# A nanobody against the helix and strand of Pcc1

The surface this nanobody covers on Pcc1, a protein from Saccharomycetales yeasts, consists of a long helix and a neighbouring strand. Along the helix, charged and polar side chains are interspersed with hydrophobic ones, while the strand offers both nonpolar side chains and backbone groups able to form hydrogen bonds.

The target sequence is: MATSLPYTLNLSIPFESARQAEIACKTLSPDPILKVNELNVKYSHDSNTLTCAFSGVSDRVIRVAVSNVIDNIKTIIECMDEFDGKEDELFQ

The starting nanobody is: QVQLQESGGGLVQAGGSLRLSCAASGSISSMLSLDWDRQAPGKQRELVATIARSDIAAYADSVKGRFTISRDNAKNTVYLQMNSLKPEDTAVYYCNALRELGPGEYPDYWGQGTQVTVSS

The two are predicted to dock like this:
Amino acid sequence: MATSLPYTLNLSIPFESARQAEIACKTLSPDPILKVNELNVKYSHDSNTLTCAFSGVSDRVIRVAVSNVIDNIKTIIECMDEFDGKEDELFQ
Amino acid sequence: QVQLQESGGGLVQAGGSLRLSCAASGSISSMLSLDWDRQAPGKQRELVATIARSDIAAYADSVKGRFTISRDNAKNTVYLQMNSLKPEDTAVYYCNALRELGPGEYPDYWGQGTQVTVSS
């Protein structure tokens, strides 16, 4: 069933390198949005930047989603620090 | 329970700068996010800037490069530095804190707002 998602927000998150942004994008992209009628999140990367495009049914839905994505990014960054020079092993 | 109080608003000429402060009555270090929103007359409230507990910040396109959100956990205070102000930045600015209590439980706390007016 088609649902209007009138609230939107774009986030830009810089990383230290293009490879880090790509890894973050690929790590975040496989998790499908279970409530597509309330929220949609699209991830892309360009150069050192990860871009997150949110669409949702309300401001609160967007705000919660933003916070969750940022927490996931923190976890990804911590994994990159622990596996510095080993990032390919995280995705084998 | 956290109470939020904004300050630092006022009248400023286009191209000028203001720094907003949001004082919290309790710890902000554990909040899921701390936000600045704004609402101009006759328009919907919009998210302007957000900072997560990890200190990762994000901005609406209309203000990125001009506004900077920051926080001082020791003072339980969130800031919004607003540079290169434009008349379209005129709005009431609200501080918001989002807490995570559990799955599906994300209460938020709002300040009363502070008026920013940018004259041309």

Residues are numbered sequentially along each chain, without an antibody numbering scheme. The structures and binding effects described here, however plausible, are computed and have not been measured.

At the outset, the binder's Asp35, Asp37 and Asp108 pair with the target's Arg63 and Arg60, and its Arg45 pairs with the target's Asp59. CDR1 lies against the target's Ser67, and CDR2 spans the far end of the helix and the strand. Each variant is made from the best design so far and compared with it.

## The strand edge and the helix face

Asparagine in place of Tyr59, in CDR2, makes the predicted interaction neither stronger nor weaker. The tyrosine only grazes the target's Asn10 and Leu11, whereas the asparagine forms a main-chain hydrogen bond with the target's Ser12, and the binder's Asp61 engages Asn10. Meanwhile the binder's Asp108 replaces Asp37 as a partner of the target's Arg63, and its Arg53 loses a salt bridge to the target's Asp71. Gains and losses may cancel, and the change is not kept.

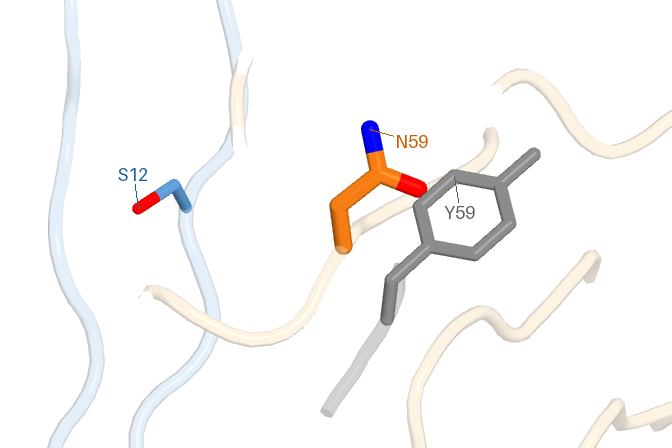
Asparagine in place of Tyr59 near the target's Ser12, with the old side chain gray, the new one orange and target residues blue. Here and below, any dashes link polar atoms that lie close in one sampled model; the text follows the consensus of the predictions, so the two can differ.

In terms of modelled binding, phenylalanine in place of Leu98, in CDR3, is neither a gain nor a loss. Leucine rests against the target's Arg63 and Val64; the ring retains only Arg63, and the binder's Ser33 loses its hydrogen bond to the target's Ser67. Another large hydrophobic residue seems to serve equally well, and leucine stays.

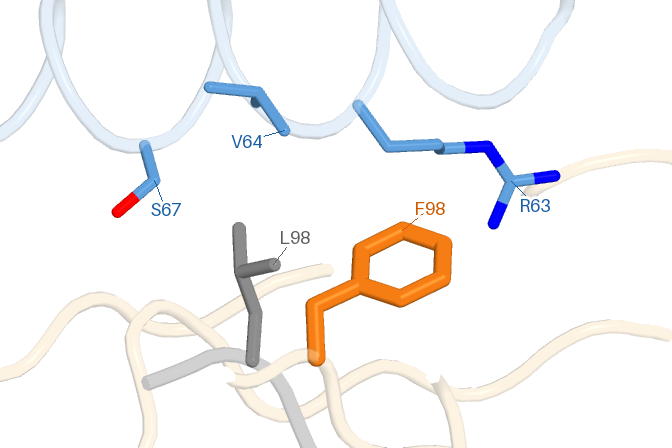
Phenylalanine in place of Leu98, with the target's Arg63, Val64 and Ser67.

Introduced into CDR2, lysine in place of Arg53 is predicted to preserve binding. The salt bridge to the target's Asp71 disappears, with no lasting contact to replace it, and the binder's Ser33 again lets go of Ser67. Neither interaction appears essential. Arginine is retained.

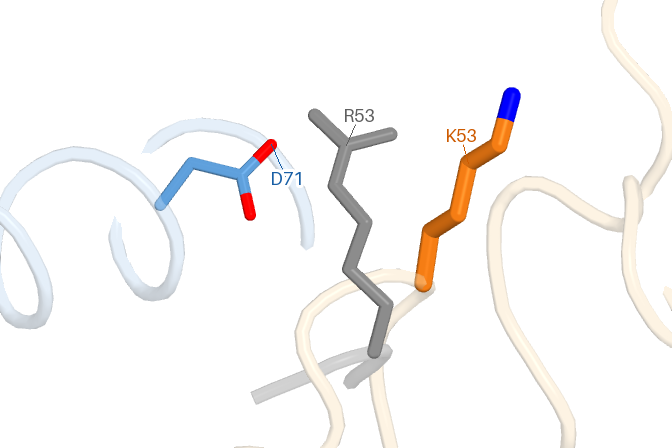
Lysine in place of Arg53, with the target's Asp71.

Leucine in place of Ile56, also in CDR2, leaves the computed interaction about as strong as before. Both isomers lie against the target's Ile70 and Ile73, and leucine also reaches Lys74. The hydrogen bond to the target's Ser67 passes from the binder's Ser33 to its Leu32. The greasy patch apparently accepts either shape, and the change is set aside.

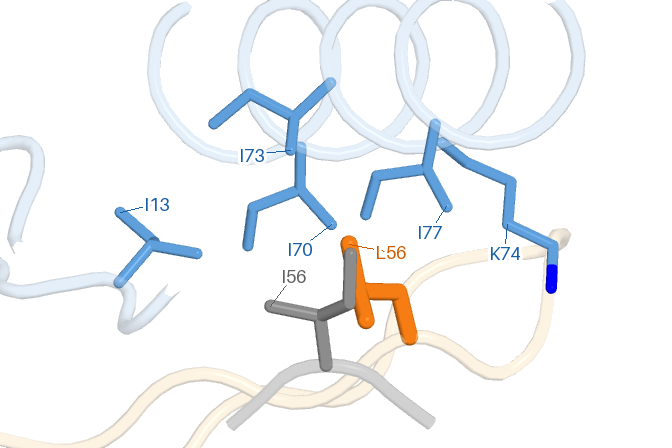
Leucine in place of Ile56, among the target's Ile13, Ile70, Ile73, Lys74 and Ile77.

Proline in place of Ser33, together with phenylalanine in place of Ala58, is a step backward in predicted binding. Serine had hydrogen-bonded to the target's Ser67 and alanine had touched its Leu11, but the variant cannot be placed reliably on the target. Proline may distort CDR1, or the aromatic ring may crowd the strand; the two effects cannot be separated, and both changes are dropped.

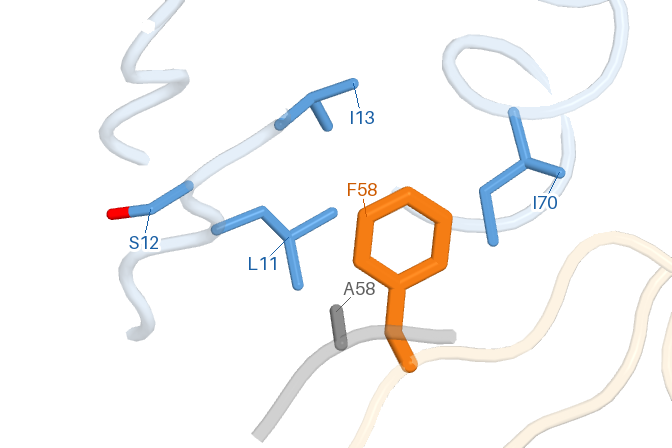
Phenylalanine in place of Ala58, with the target's Leu11, Ser12, Ile13 and Ile70.

Engineered into CDR3, glutamate in place of Pro107 preserves modelled binding. Proline merely brushes the target's Arg60, and glutamate, despite its complementary charge, finds no stable partner. Elsewhere the binder's Lys64 meets the target's Ser12, and the binder's Arg53 loses its salt bridge. A nearby opposite charge does not guarantee an ion pair, and proline remains.

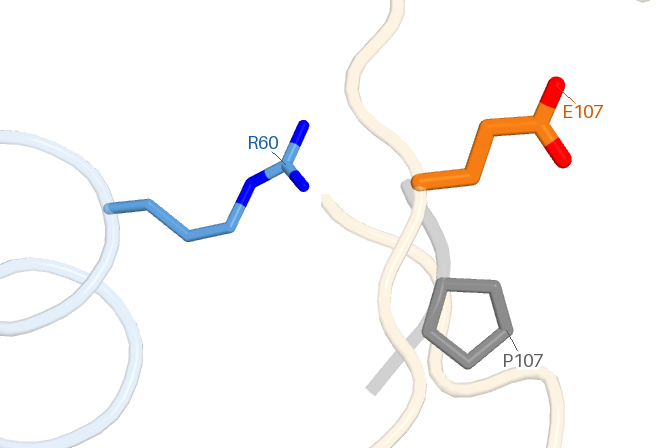
Glutamate in place of Pro107, with the target's Arg60.

## CDR1 and the other loops along the helix

Lysine in place of Leu32, in CDR1, makes the predicted interaction stronger. Leucine simply leans on the target's Ser67. Lysine keeps that contact, hydrogen-bonds to Ser67 and Asn68, and forms a salt bridge with Asp71. Its long aliphatic stem and charged tip plausibly suit this polar stretch better than a wholly nonpolar side chain. The binder's Ser33 hydrogen bond is lost, and its Asn96 takes over from Leu98 against the target's Arg63. This variant becomes the best design so far.

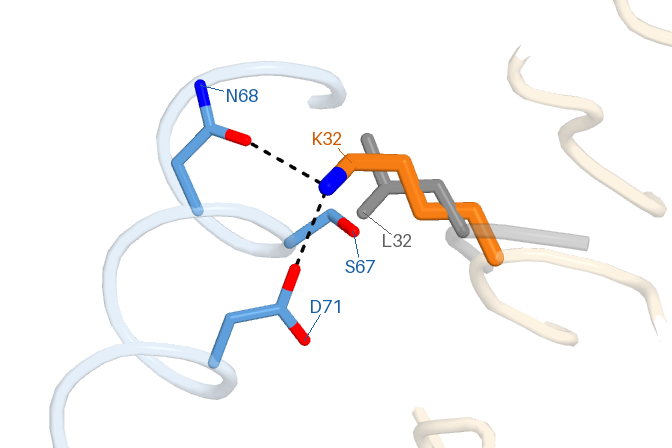
Lysine in place of Leu32, with the target's Ser67, Asn68 and Asp71.

For computed binding, valine in place of Ile56 is neither a gain nor a loss. Isoleucine now touches the target's Ile70 and Lys74, while the shorter valine touches Ile70 and Ile73. The binder's Leu47 gains contact with the target's Leu11, and its Asn96 and Trp110 leave Arg63. As with leucine, hydrophobic character seems to matter more than exact shape. Isoleucine stays.

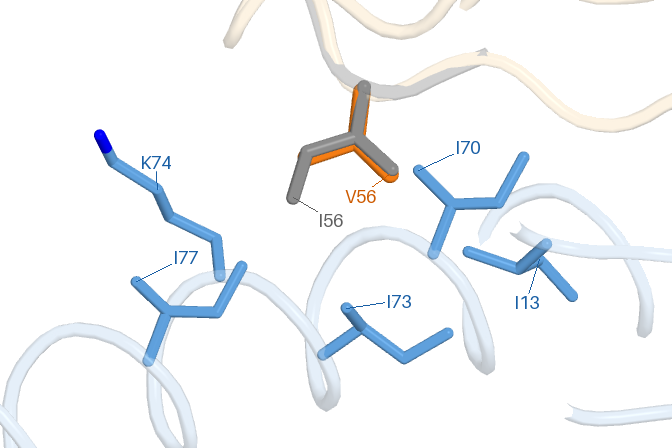
Valine in place of Ile56, among the target's Ile13, Ile70, Ile73, Lys74 and Ile77.

Built together into CDR3, serine in place of Asn96 and arginine in place of Tyr106 are expected to preserve binding. Asparagine had touched the target's Arg63, while tyrosine had covered Val64 and made a backbone hydrogen bond to Arg60. Neither replacement holds a contact, which suggests that these interactions are dispensable. An unfavorable approach between the binder's Asp37 and the target's Asp59 also disappears and may offset the loss. The pair is not adopted.

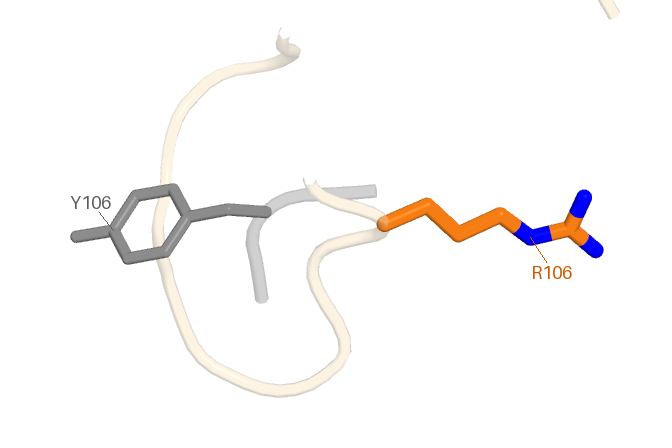
Arginine in place of Tyr106, with the old binder laid onto the new pose and no target residue near enough to be drawn.

Leucine in place of Lys32, combined with alanine in place of Pro107, makes the modelled interaction weaker. Leucine still touches the target's Ser67 and bonds to it through the backbone, but the links to Asn68 and Asp71 are gone. Alanine skims the target's Arg60 just as proline does. The lysine is the likelier loss, although this variant does not isolate it, and neither change is kept.

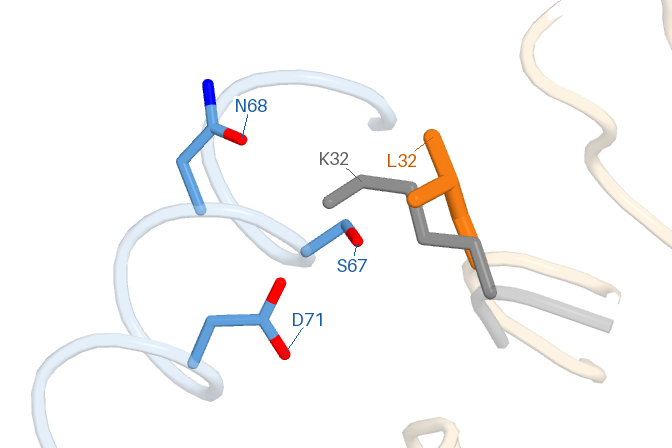
Leucine in place of Lys32, with the target's Ser67, Asn68 and Asp71.

Valine in place of Lys32, on its own, is a step backward in predicted binding. Only a backbone hydrogen bond to the target's Ser67 remains at this position, and the binder's Asn96 leaves Arg63. A short, uncharged side chain cannot bridge Asn68 and Asp71, which probably accounts for the decline. Lysine stays.

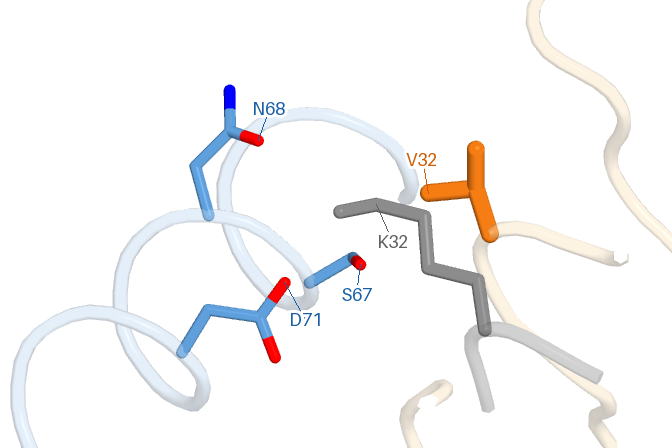
Valine in place of Lys32, with the target's Ser67, Asn68 and Asp71.

## Between the strand and the charged side chains of the helix

Placed in the best design so far, serine in place of Tyr59 is predicted to tighten binding. Like tyrosine, it makes only glancing contact with the target's Asn10 and Leu11, now extending to Ser12, and the binder's Ser33 regains its hydrogen bond to Ser67. These contacts hardly explain the gain. A smaller residue may let the binder settle against the strand, but asparagine brought no benefit in the earlier background, so size is unlikely to be the whole reason. Serine is carried forward.

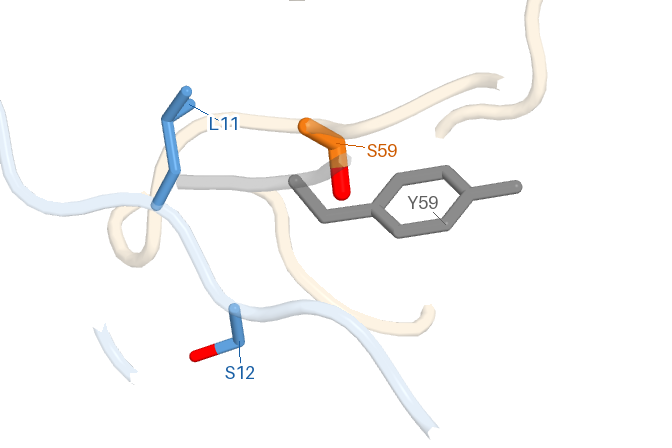
Serine in place of Tyr59, with the target's Leu11 and Ser12.

Arginine in place of Asn96, with glycine in place of Pro107, makes the computed interaction much weaker. Where asparagine now only grazes the target's Arg63, arginine presses a positive charge against it, while also forming a salt bridge with the target's Asp59. Glycine loses proline's faint contact with Arg60, and the binder's Ser33, Asp35 and Gln44 lose contacts too. Repulsion, a more flexible CDR3 or both could be responsible, and the pair is discarded.

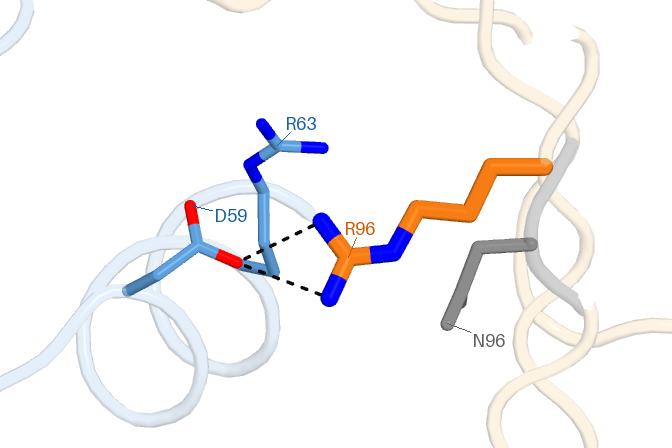
Arginine in place of Asn96, with the target's Asp59 and Arg63.

In terms of predicted binding, leucine in place of Lys32, this time alone, is a large step backward. Contact with the target's Ser67 survives, but the hydrogen bond to Asn68 and the salt bridge to Asp71 do not. Farther away, the binder's Asp35 stops resting against the target's Arg63, and its Gln44 leaves Tyr7. This isolates the value of the lysine, which is retained, and suggests that it helps seat the whole binder.

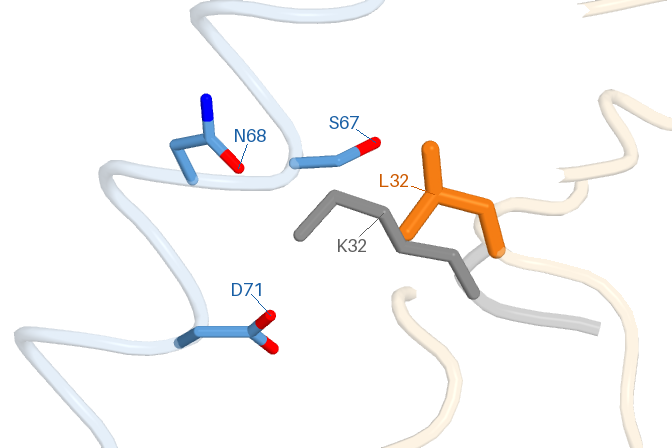
Leucine in place of Lys32, shown with Ser67, Asn68 and Asp71 of the target.

Engineered together into CDR2, valine in place of Ala58 and aspartate in place of Ser59 tighten modelled binding. Alanine touches only the target's Leu11, whereas valine also reaches Ile13 and Ile70, spanning the hydrophobic seam between strand and helix. The new aspartate only brushes Leu11, but the binder's nearby Asp61 now lies against that leucine and hydrogen-bonds to the backbone of the target's Ser12. Better filling of the seam is a plausible cause, though neither change can be credited alone. Both enter the best design so far.

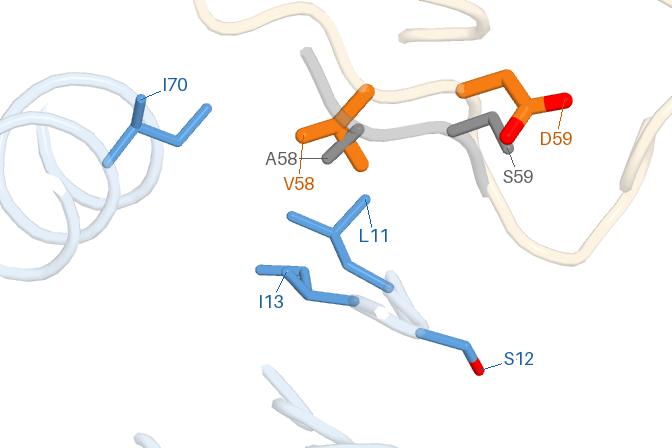
Valine in place of Ala58 and aspartate in place of Ser59, with the target's Leu11, Ser12, Ile13 and Ile70.

## The middle of the helix and its flanks

Arginine in place of Ser33 makes the predicted interaction much weaker. Serine hydrogen-bonds to the target's Ser67, but with arginine no dependable arrangement of the complex emerges. Earlier variants lost that bond without penalty, so the likelier trouble is a bulky cation in a confined spot near the target's Arg63. Serine stays.

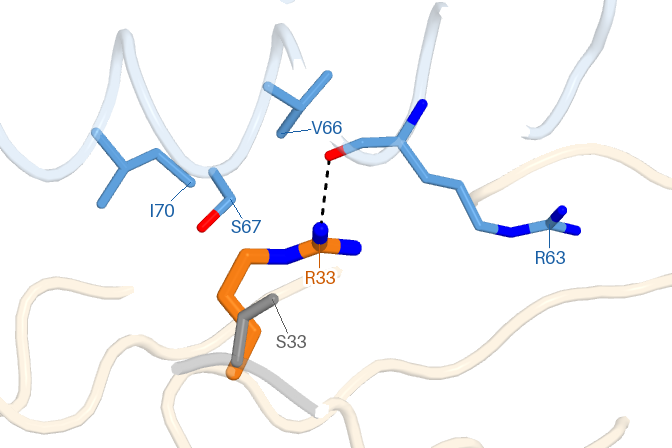
Arginine in place of Ser33, with the target's Arg63, Val66, Ser67 and Ile70.

Leucine in place of Lys32, paired with glutamate in place of Tyr106, is a large step backward in computed binding. Leucine touches the target's Val64 and Ser67 but gives up Asn68 and Asp71, and glutamate keeps neither of tyrosine's links to Arg60 and Val64. New hydrogen bonds from the binder's Ser54 to the target's Asp71 and Lys74 do not compensate. Since leucine alone is already very costly, the glutamate's share is unclear. Both are rejected.

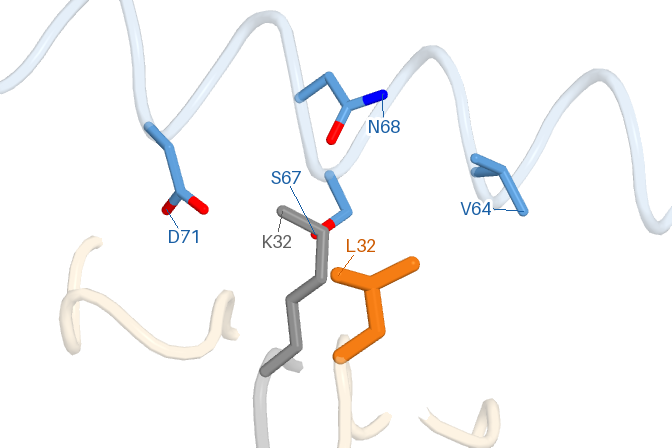
Leucine in place of Lys32, with the target's Val64, Ser67, Asn68 and Asp71.

Introduced into CDR3, serine in place of Leu98 is predicted to loosen binding greatly. Leucine lies against the target's Val64, and the serine variant has no well-defined position on the target. Phenylalanine was tolerated even without touching Val64, so what seems to count is hydrophobic bulk, perhaps supporting the loop as well as covering the helix. Leucine is retained.

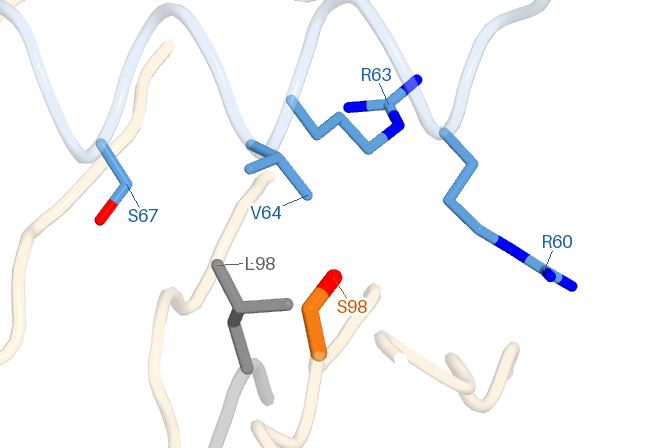
Serine in place of Leu98, with the target's Arg60, Arg63, Val64 and Ser67.

Tryptophan in place of Ser54, in CDR2, makes the modelled interaction weaker. Both residues touch the target's Lys74, so the large ring gains no new partner. The contacts do not explain the decline, though the ring may sit poorly beside this charged part of the helix. Serine stays.

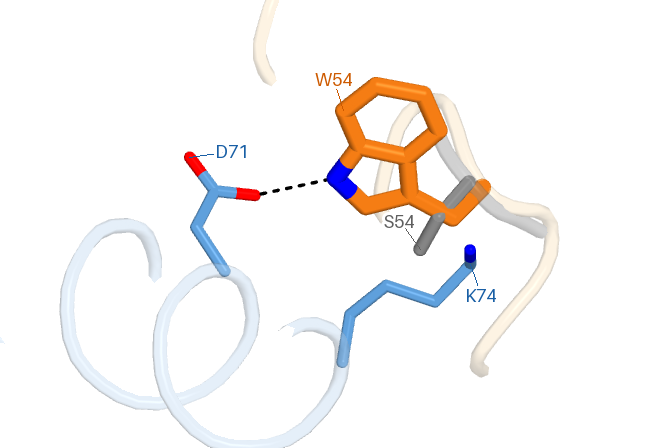
Tryptophan in place of Ser54, with the target's Asp71 and Lys74.

## The whole interface

The best design overall carries lysine in place of Leu32, valine in place of Ala58 and aspartate in place of Tyr59, the last reached by way of serine. It is predicted to bind far better than the starting nanobody, and its interface is modelled with confidence.

Its sequence is: QVQLQESGGGLVQAGGSLRLSCAASGSISSMKSLDWDRQAPGKQRELVATIARSDIAVDADSVKGRFTISRDNAKNTVYLQMNSLKPEDTAVYYCNALRELGPGEYPDYWGQGTQVTVSS

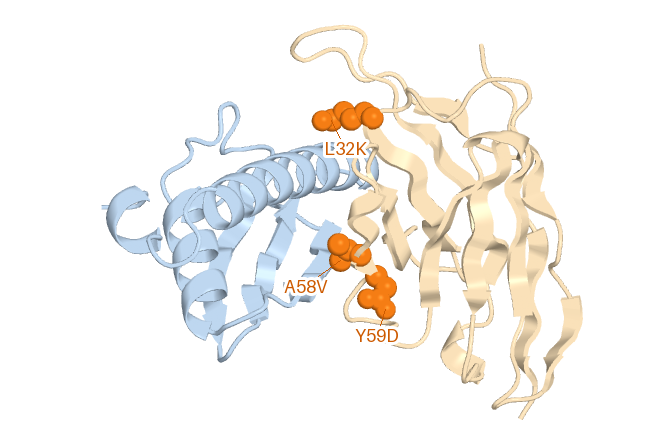
The final complex, with the target pale blue, the binder pale orange and the side chains that differ from the start as orange spheres.

The predictions favor, most clearly, a long, positively charged side chain at binder position 32, where lysine joins the target's Ser67, Asn68 and Asp71. They also favor a small residue at 33 and a large hydrophobic one at 98. Position 56 accepts isoleucine, leucine or valine over the target's Ile70. Toward the strand, they favor valine at 58, in the seam formed by the target's Leu11, Ile13 and Ile70, together with aspartate at 59, while the binder's Asp61 bonds to the strand itself.

The binder's Asp35, Asp37 and Asp108 meet the target's Arg63, with Asp108 also reaching Arg60, and its Arg45 pairs with the target's Asp59. These charges feature in both the starting and final models, although no variant tests them directly.

The predictions disfavor leucine or valine at binder position 32, arginine at 33, serine at 98 and tryptophan at 54. They also warn against proline at 33 with phenylalanine at 58, and arginine at 96 with glycine at 107, each judged only as a pair. Overall, they favor a binder that answers the charges of the helix, fills the seam beside the strand with modest hydrophobic side chains, and brings no further positive charge close to the target's Arg63.